Substitutions in a minibinder against a Thalassospira thioesterase

The surface this minibinder covered on a thioesterase from Thalassospira had three parts: the edge of a beta strand, a helical patch rich in aromatic side chains, and the loops around them. A strand edge offers backbone hydrogen bonds, while aromatic rings offer broad faces to pack against. All structures and binding outcomes here came from computed models of the complex, and none was measured.

Target sequence: MAVFTYQQKVLFQHCDPAGIVFYPRYFEMVNATVEEWFDAVIGCGFPTMHGPMQAAVPTAGLTIAFTAPSMLGDQLEFRLEPMRIGRSSLELEIAAFAGDEQRLKTTVTLVFTKKGAGKSVAWPDDLRAKIEKEINQVVENNA

Starting binder, 63 residues: GTYFIYGNEIKAKTKSEEKPDGKIENKVTLLYIFLEDPSDERKRNQALIRVIELASKELRPLW

Predicted structure:
Amino acid sequence: MAVFTYQQKVLFQHCDPAGIVFYPRYFEMVNATVEEWFDAVIGCGFPTMHGPMQAAVPTAGLTIAFTAPSMLGDQLEFRLEPMRIGRSSLELEIAAFAGDEQRLKTTVTLVFTKKGAGKSVAWPDDLRAKIEKEINQVVENNA
Amino acid sequence: GTYFIYGNEIKAKTKSEEKPDGKIENKVTLLYIFLEDPSDERKRNQALIRVIELASKELRPLW
């Protein structure tokens, strides 16, 4: 029943001069959440993906809603659920919380690519199977 | 707006909405329309970061 989470304390480097998280820094935290999910949950971290596999999962689109400001020293919990996988695409939902207060919610679409292909390519069968397992768990949890 | 950054074409939409309770919600929607090999994740991420920064200047303050 557990949702994947990534913990991020708001540091000085994340904030504007008023001590409020600058919106592009949230995108960087979202990216870190995605990277860690691939490593910890799918078992295919970015060193393996970018190295031996010569592959990547670039962002093809996103919608991000900022619903309340975060401040220096806040402890953020990013919660990630994989929602849908296509031939070459993956849709993720990620929300950040400080305690029970949602600070942002985003839907991210990734595409699977190989170096030199010039286009997105189909997920390898083993990666697709692992991601589908996680999506099926999300469907069961929300039923 | 459309942005051309680091060889990438990125379409961005922004919206600031005041909710019935008086709170502000700010949205950024990005569609990556690449003109070059999308596997260069570093350049792509830098472009998306830059577009979020530029597009967010159109949004209302949350306070």

The binder's third strand ran along that edge, with N26, V28, L30 and Y32 making backbone hydrogen bonds to target F66, I64, L62 and A60, respectively. Its helix set L48, I49 and I52 against target F27, while E41 and R44 reached target H50 and P58, respectively. Each candidate was made from the best design so far, called the working design, and compared with it.

The first candidate was R44M, and the prediction was that, should it be adopted, the target would be held far more weakly. Binder R44 had rested against target loop residues P58 and T59. Methionine keeps a long, flexible chain but gives up the charge and hydrogen-bond donors. With it the binder could not be placed reliably, so it was unclear which loss mattered.

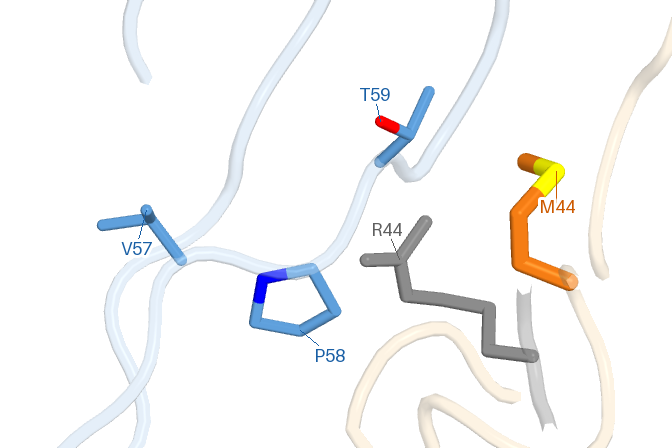
R44M beside target V57, P58 and T59, with the old side chain in gray, the new one in orange and target residues in blue. Here and below, any dashes link polar atoms that lie close in one sampled model; only those that persist from model to model count as bonds in the text.

The variant combining S39D, R44V and I49N was classed as sharply lowering predicted affinity. Binder S39, in a loop, had only grazed the target, whereas R44 had lain against target P58 and T59, and I49 against F27 and E28. No dependable complex emerged. A polar asparagine plausibly suited the aromatic patch poorly, but the three effects could not be separated.

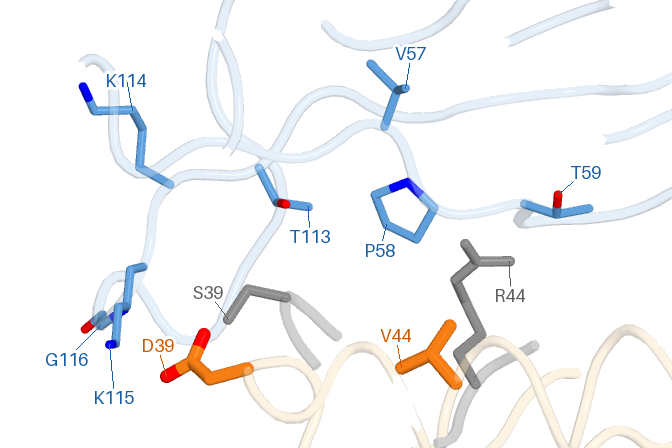
S39D and R44V overlaid on the earlier pose, near target V57 to T59 and T113 to G116.

Carrying R44V alone, the binder was predicted to bind far worse than the working design. Valine is short and branches close to the backbone, and putting it in place of the arginine beside target P58 and T59 left the binding arrangement uncertain. In this sequence, that substitution was enough for a large loss.

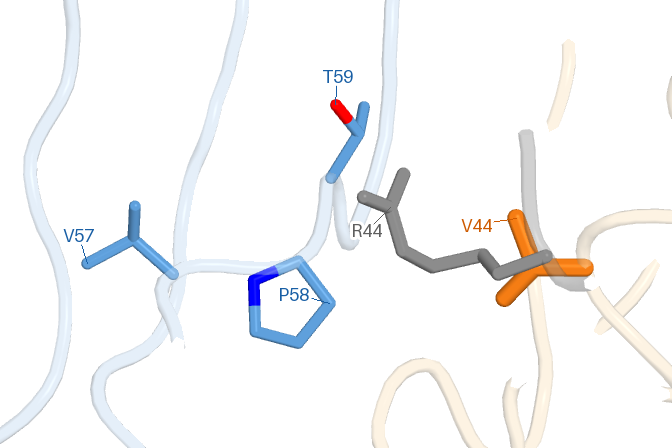
R44V next to target V57, P58 and T59.

The computed effect of V28I was that binding got stronger. This strand position kept its backbone hydrogen bond with target I64, and isoleucine, one carbon larger than valine, now also touched target F66. The extra reach probably filled space beside the ring while preserving the branched shape that strands favor. V28I entered the working design.

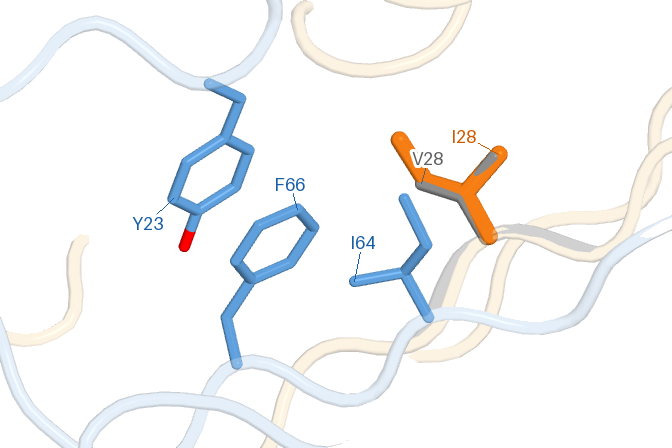
V28I among target Y23, I64 and F66.

What I28L, N45H and I49W together did to predicted binding was weaken it. Binder L28 kept the backbone bond but leaned on target F27 and I64 instead of F66. On the helix, H45 only brushed target N31, while W49 left target F27 for P24 and R25 and added a hydrogen bond to E28. Binder F34 and P38 gained contacts, but L48, I52 and E53 parted from target T59, Y23 and F22, respectively. The bulky tryptophan may have shifted the helix, though it was not tested alone.

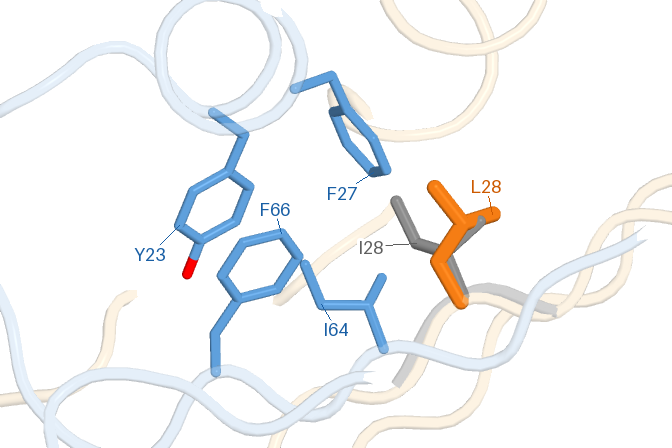
I28L with target Y23, F27, I64 and F66.

As a result of Y32V, predicted affinity toward the target was gained. Valine made the same backbone bond and packing contact with target A60 as tyrosine had. The differences lay elsewhere: binder P38 settled against target G118 and K119, and binder E41 hydrogen-bonded to the backbone of target V57. A compact strand residue may have let this end of the binder sit closer. The working design now held V28I and Y32V.

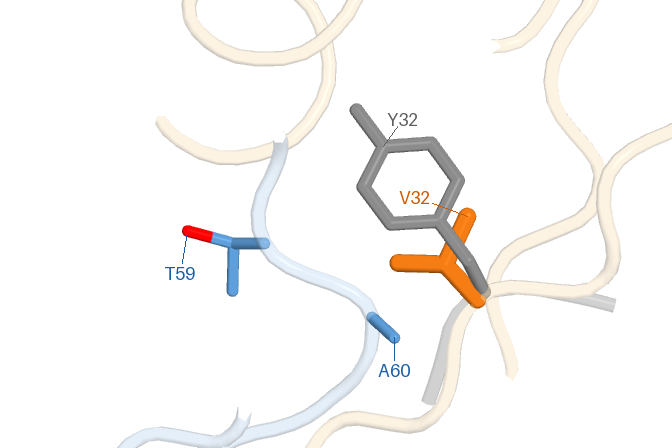
Y32V beside target T59 and A60.

Were K27T adopted, the models indicated, the target would be held about equally tightly. Binder K27, on the pairing strand, lay against target T63 in the working design, while the shorter threonine merely skimmed T63, I64 and A65. The lysine's contact appeared dispensable, and the working design stayed as it was.

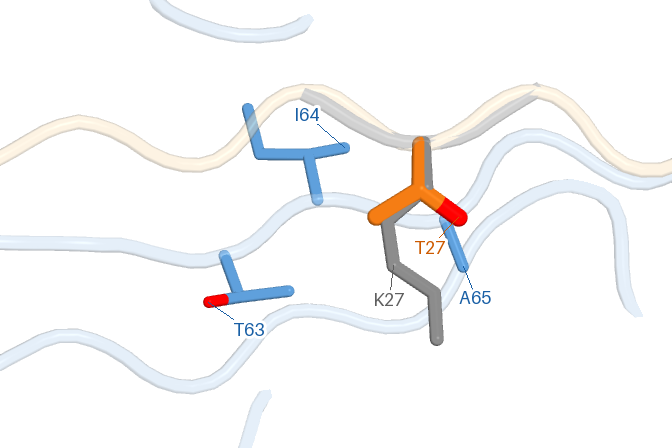
K27T across from target T63, I64 and A65.

Variant I52V was predicted to be affinity-lowering. From the binder helix, isoleucine had spanned target Y23, P24 and F27, and valine reached only Y23 and P24. A new contact between binder E53 and target P24 did not make up the difference. This position seemed to need enough length to reach the second aromatic ring.

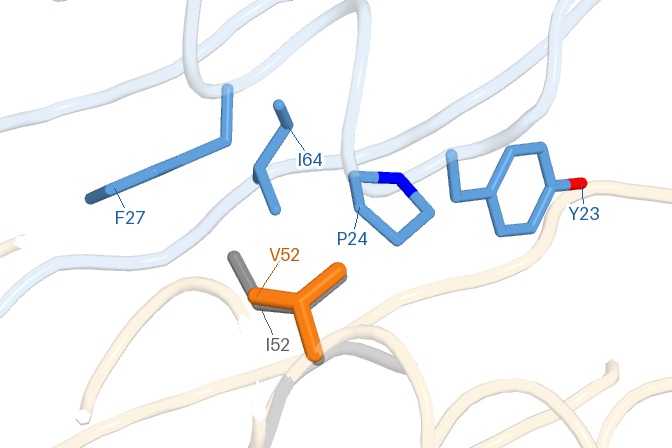
I52V facing target Y23, P24, F27 and I64.

With K27L, the binder was expected to bind far worse than the working design, and no trustworthy complex was obtained. Losing the lysine's contact with target T63 could hardly explain this, since threonine had largely given it up without harm. Leucine's hydrophobicity or shape may have been unsuitable here, but the contacts did not settle it.

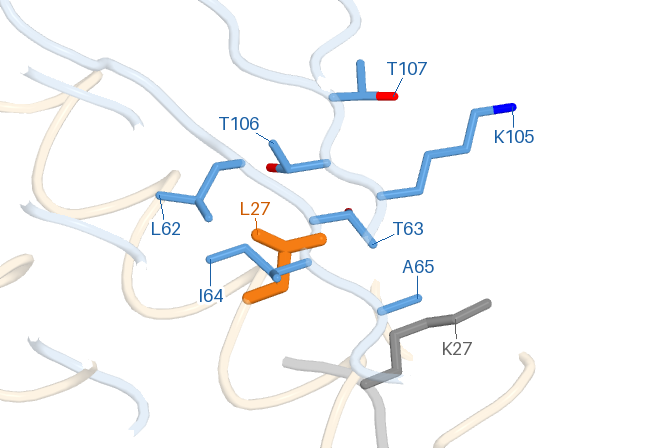
K27L overlaid on the earlier pose, near target L62 to A65 and K105 to T107.

The expected effect of I28S, L30Y and I49L was that binding got much weaker. The original residues had packed against target F66, L62 and the F27 and E28 pair, respectively, and the candidate had no well-defined placement. Serine removed hydrophobic bulk, tyrosine added a large ring and leucine moved a branch point. Any of these could have disturbed the fit.

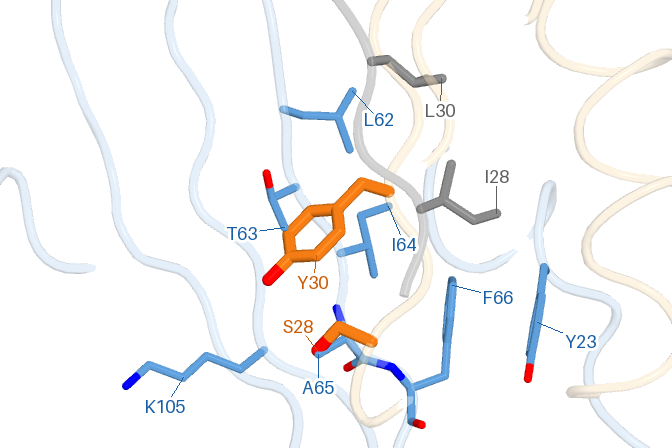
I28S and L30Y overlaid on the earlier pose, with target Y23 and L62 to F66.

What L31W did to modelled binding was leave it about as it was. Binder L31 had hardly touched target A60 and G61, and tryptophan only grazed A60. Side chains alternate sides along a strand, so this one probably pointed away from the packed face used by its neighbors. The substitution was not kept.

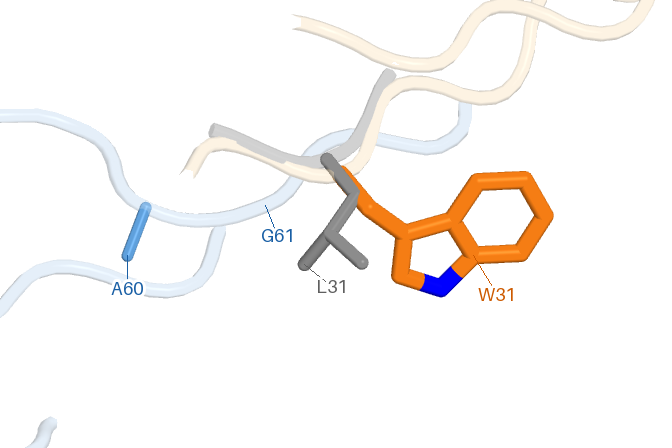
L31W near target A60 and G61.

As a result of E25L, a great deal of predicted affinity was lost. The glutamate on the binder strand had lain against target A65 and T67, whereas leucine barely reached T67. Binder N26 also lost its packing with target F66, and P38 traded target G118 and K119 for P58. Such distant changes suggested that the whole binder had shifted.

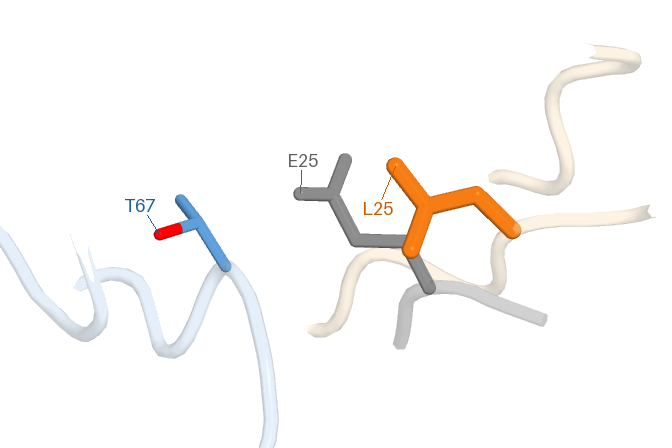
E25L beside target T67, with the old binder overlaid on the new pose.

If I28E, R44M and L59F were adopted, the prediction ran, the target would be held far more weakly. Binder I28 had touched target F66, R44 had by now been hydrogen-bonding to the backbone of target T59, and loop residue L59 had covered target Y23. The candidate found no convincing position. Burying a charge at position 28 was a plausible cost, although R44M had already fared badly alone in the starting design.

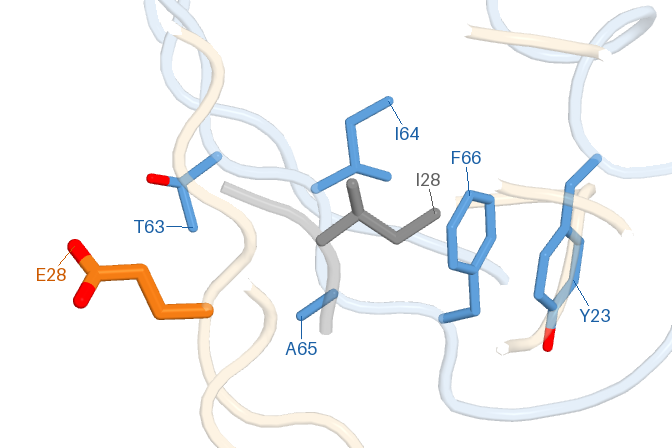
I28E overlaid on the earlier pose, among target Y23 and T63 to F66.

The variant with N26I, N45L and E53M was computed to be strongly affinity-lowering. Binder I26 kept the backbone bond to target F66 but could not make asparagine's hydrogen bond to target Y23. The binder's tail also loosened, with L59 leaving target Y23 and binder L62 leaving F66 and A68. Gains included L45 against target F27, M53 against P24 and a salt bridge from binder K23 to target E101. Added hydrophobic contact was evidently no guarantee of a better design.

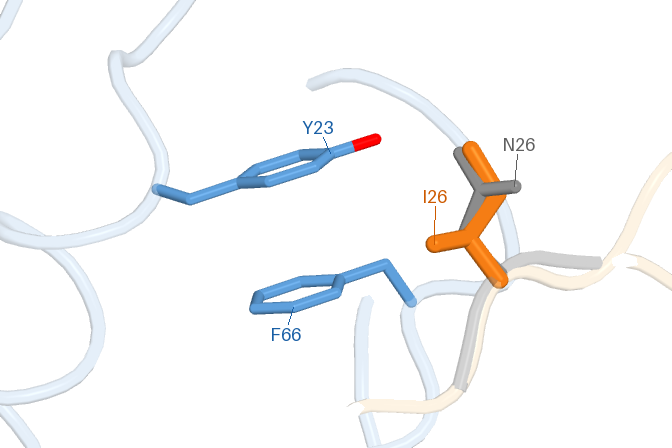
N26I with target Y23 and F66.

Carrying L48G, the binder was modelled as binding far worse than the working design. The leucine had bridged target F27 and T59, and without it the complex could not be predicted with confidence. Glycine removes the side chain and tends to destabilize helices, so both packing and fold may have suffered.

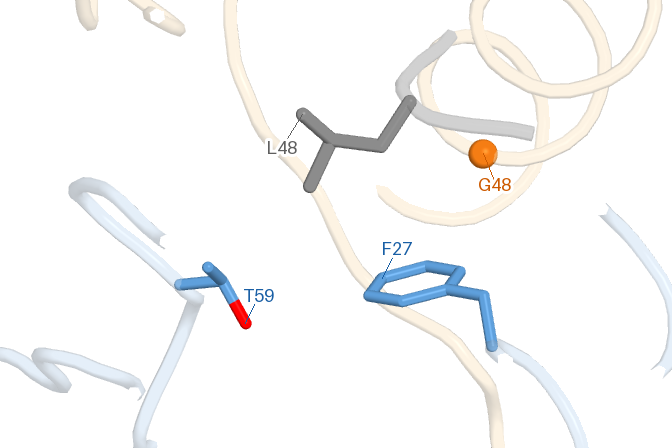
L48G overlaid on the earlier pose, beside target F27 and T59.

The predicted effect of E53H was that binding got neither appreciably stronger nor weaker. Histidine rested on target F22 just as glutamate had, which suggested that this helix position did not need a negative charge. The working design kept E53.

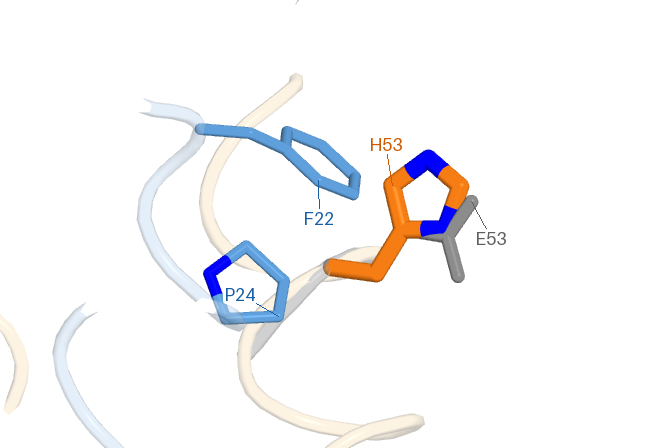
E53H next to target F22 and P24.

What N26D did to predicted binding was weaken it greatly. Binder N26 had packed against target Y23 and F66, hydrogen-bonding to the former and pairing backbones with the latter. With aspartate, no reliable complex was found. The two side chains are nearly the same size, so the likely problem was the added charge beside aromatic rings or the loss of the amide's donor group.

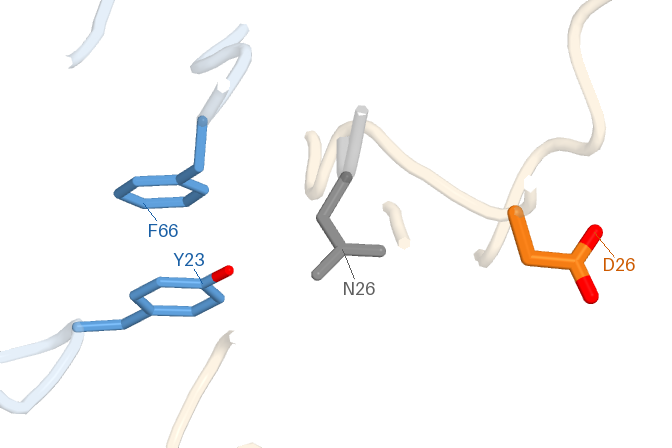
N26D overlaid on the earlier pose, with target Y23 and F66.

As a result of K27T, R44V and L48I together, computed affinity was gained. Binder T27 again only skimmed the target strand, V44 packed against target P58 in place of arginine's bond to the T59 backbone, and I48 kept leucine's contacts with target F27 and T59. Binder F34 and S39 gained contacts with target P58 and K115, respectively, while T29 lost its hydrogen bond to target T63 and S56 left target Y23.

All three substitutions joined the working design, and none could be credited alone. R44V had been very costly in the starting sequence, so its effect apparently depended on its surroundings, which now also included V28I and Y32V.

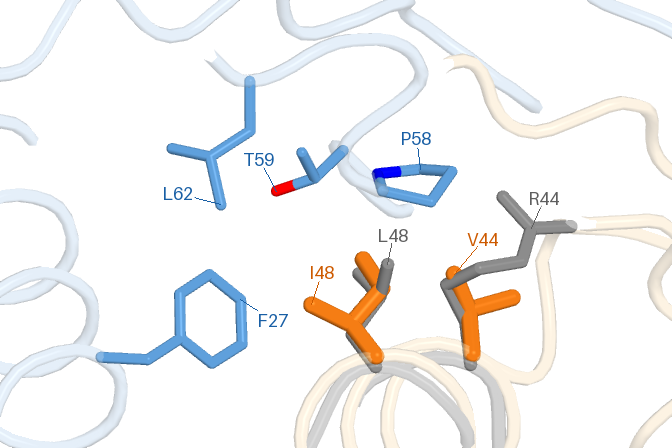
L48I and R44V among target F27, P58, T59 and L62.

Were E53R adopted, the target would be held about equally tightly, according to the prediction. Arginine kept the contact with target F22, and binder S56 returned to target Y23, but the new positive charge sat close to target R25. These effects may have offset each other or simply been small. The substitution was not carried forward.

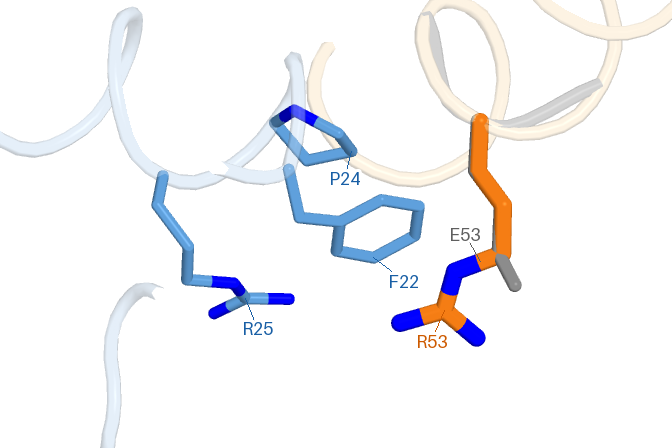
E53R near target F22, P24 and R25.

The best design overall carried K27T, V28I, Y32V, R44V and L48I. It had a confidently modelled interface and was predicted to bind far better than the start.

Final binder: GTYFIYGNEIKAKTKSEEKPDGKIENTITLLVIFLEDPSDERKVNQAIIRVIELASKELRPLW

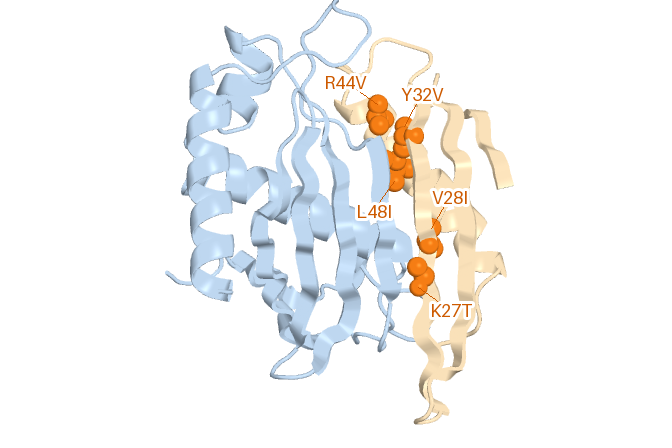
The final complex, with the target in pale blue, the binder in pale orange and side chains that differ from the start as orange spheres.

Against this target, the predictions favored a binder strand paired to the target's edge through positions 26, 28, 30 and 32. They preferred asparagine at 26 for its bond to target Y23, isoleucine at 28 to reach target F66, and a compact valine at 32, with leucine retained at 30 and glutamate at 25. On the binder helix, they favored branched hydrophobic side chains at 48, 49 and 52, long enough to meet target F27. Binder E41 bonded to target H50 and V57, though it was never varied, and positions 31 and 53 tolerated the replacements tried.

The predictions argued against shrinking binder positions 48 or 52, putting aspartate at 26, or putting leucine at 25 or 27. At position 44 they favored arginine in the starting sequence and accepted valine against target P58 only alongside the other retained substitutions.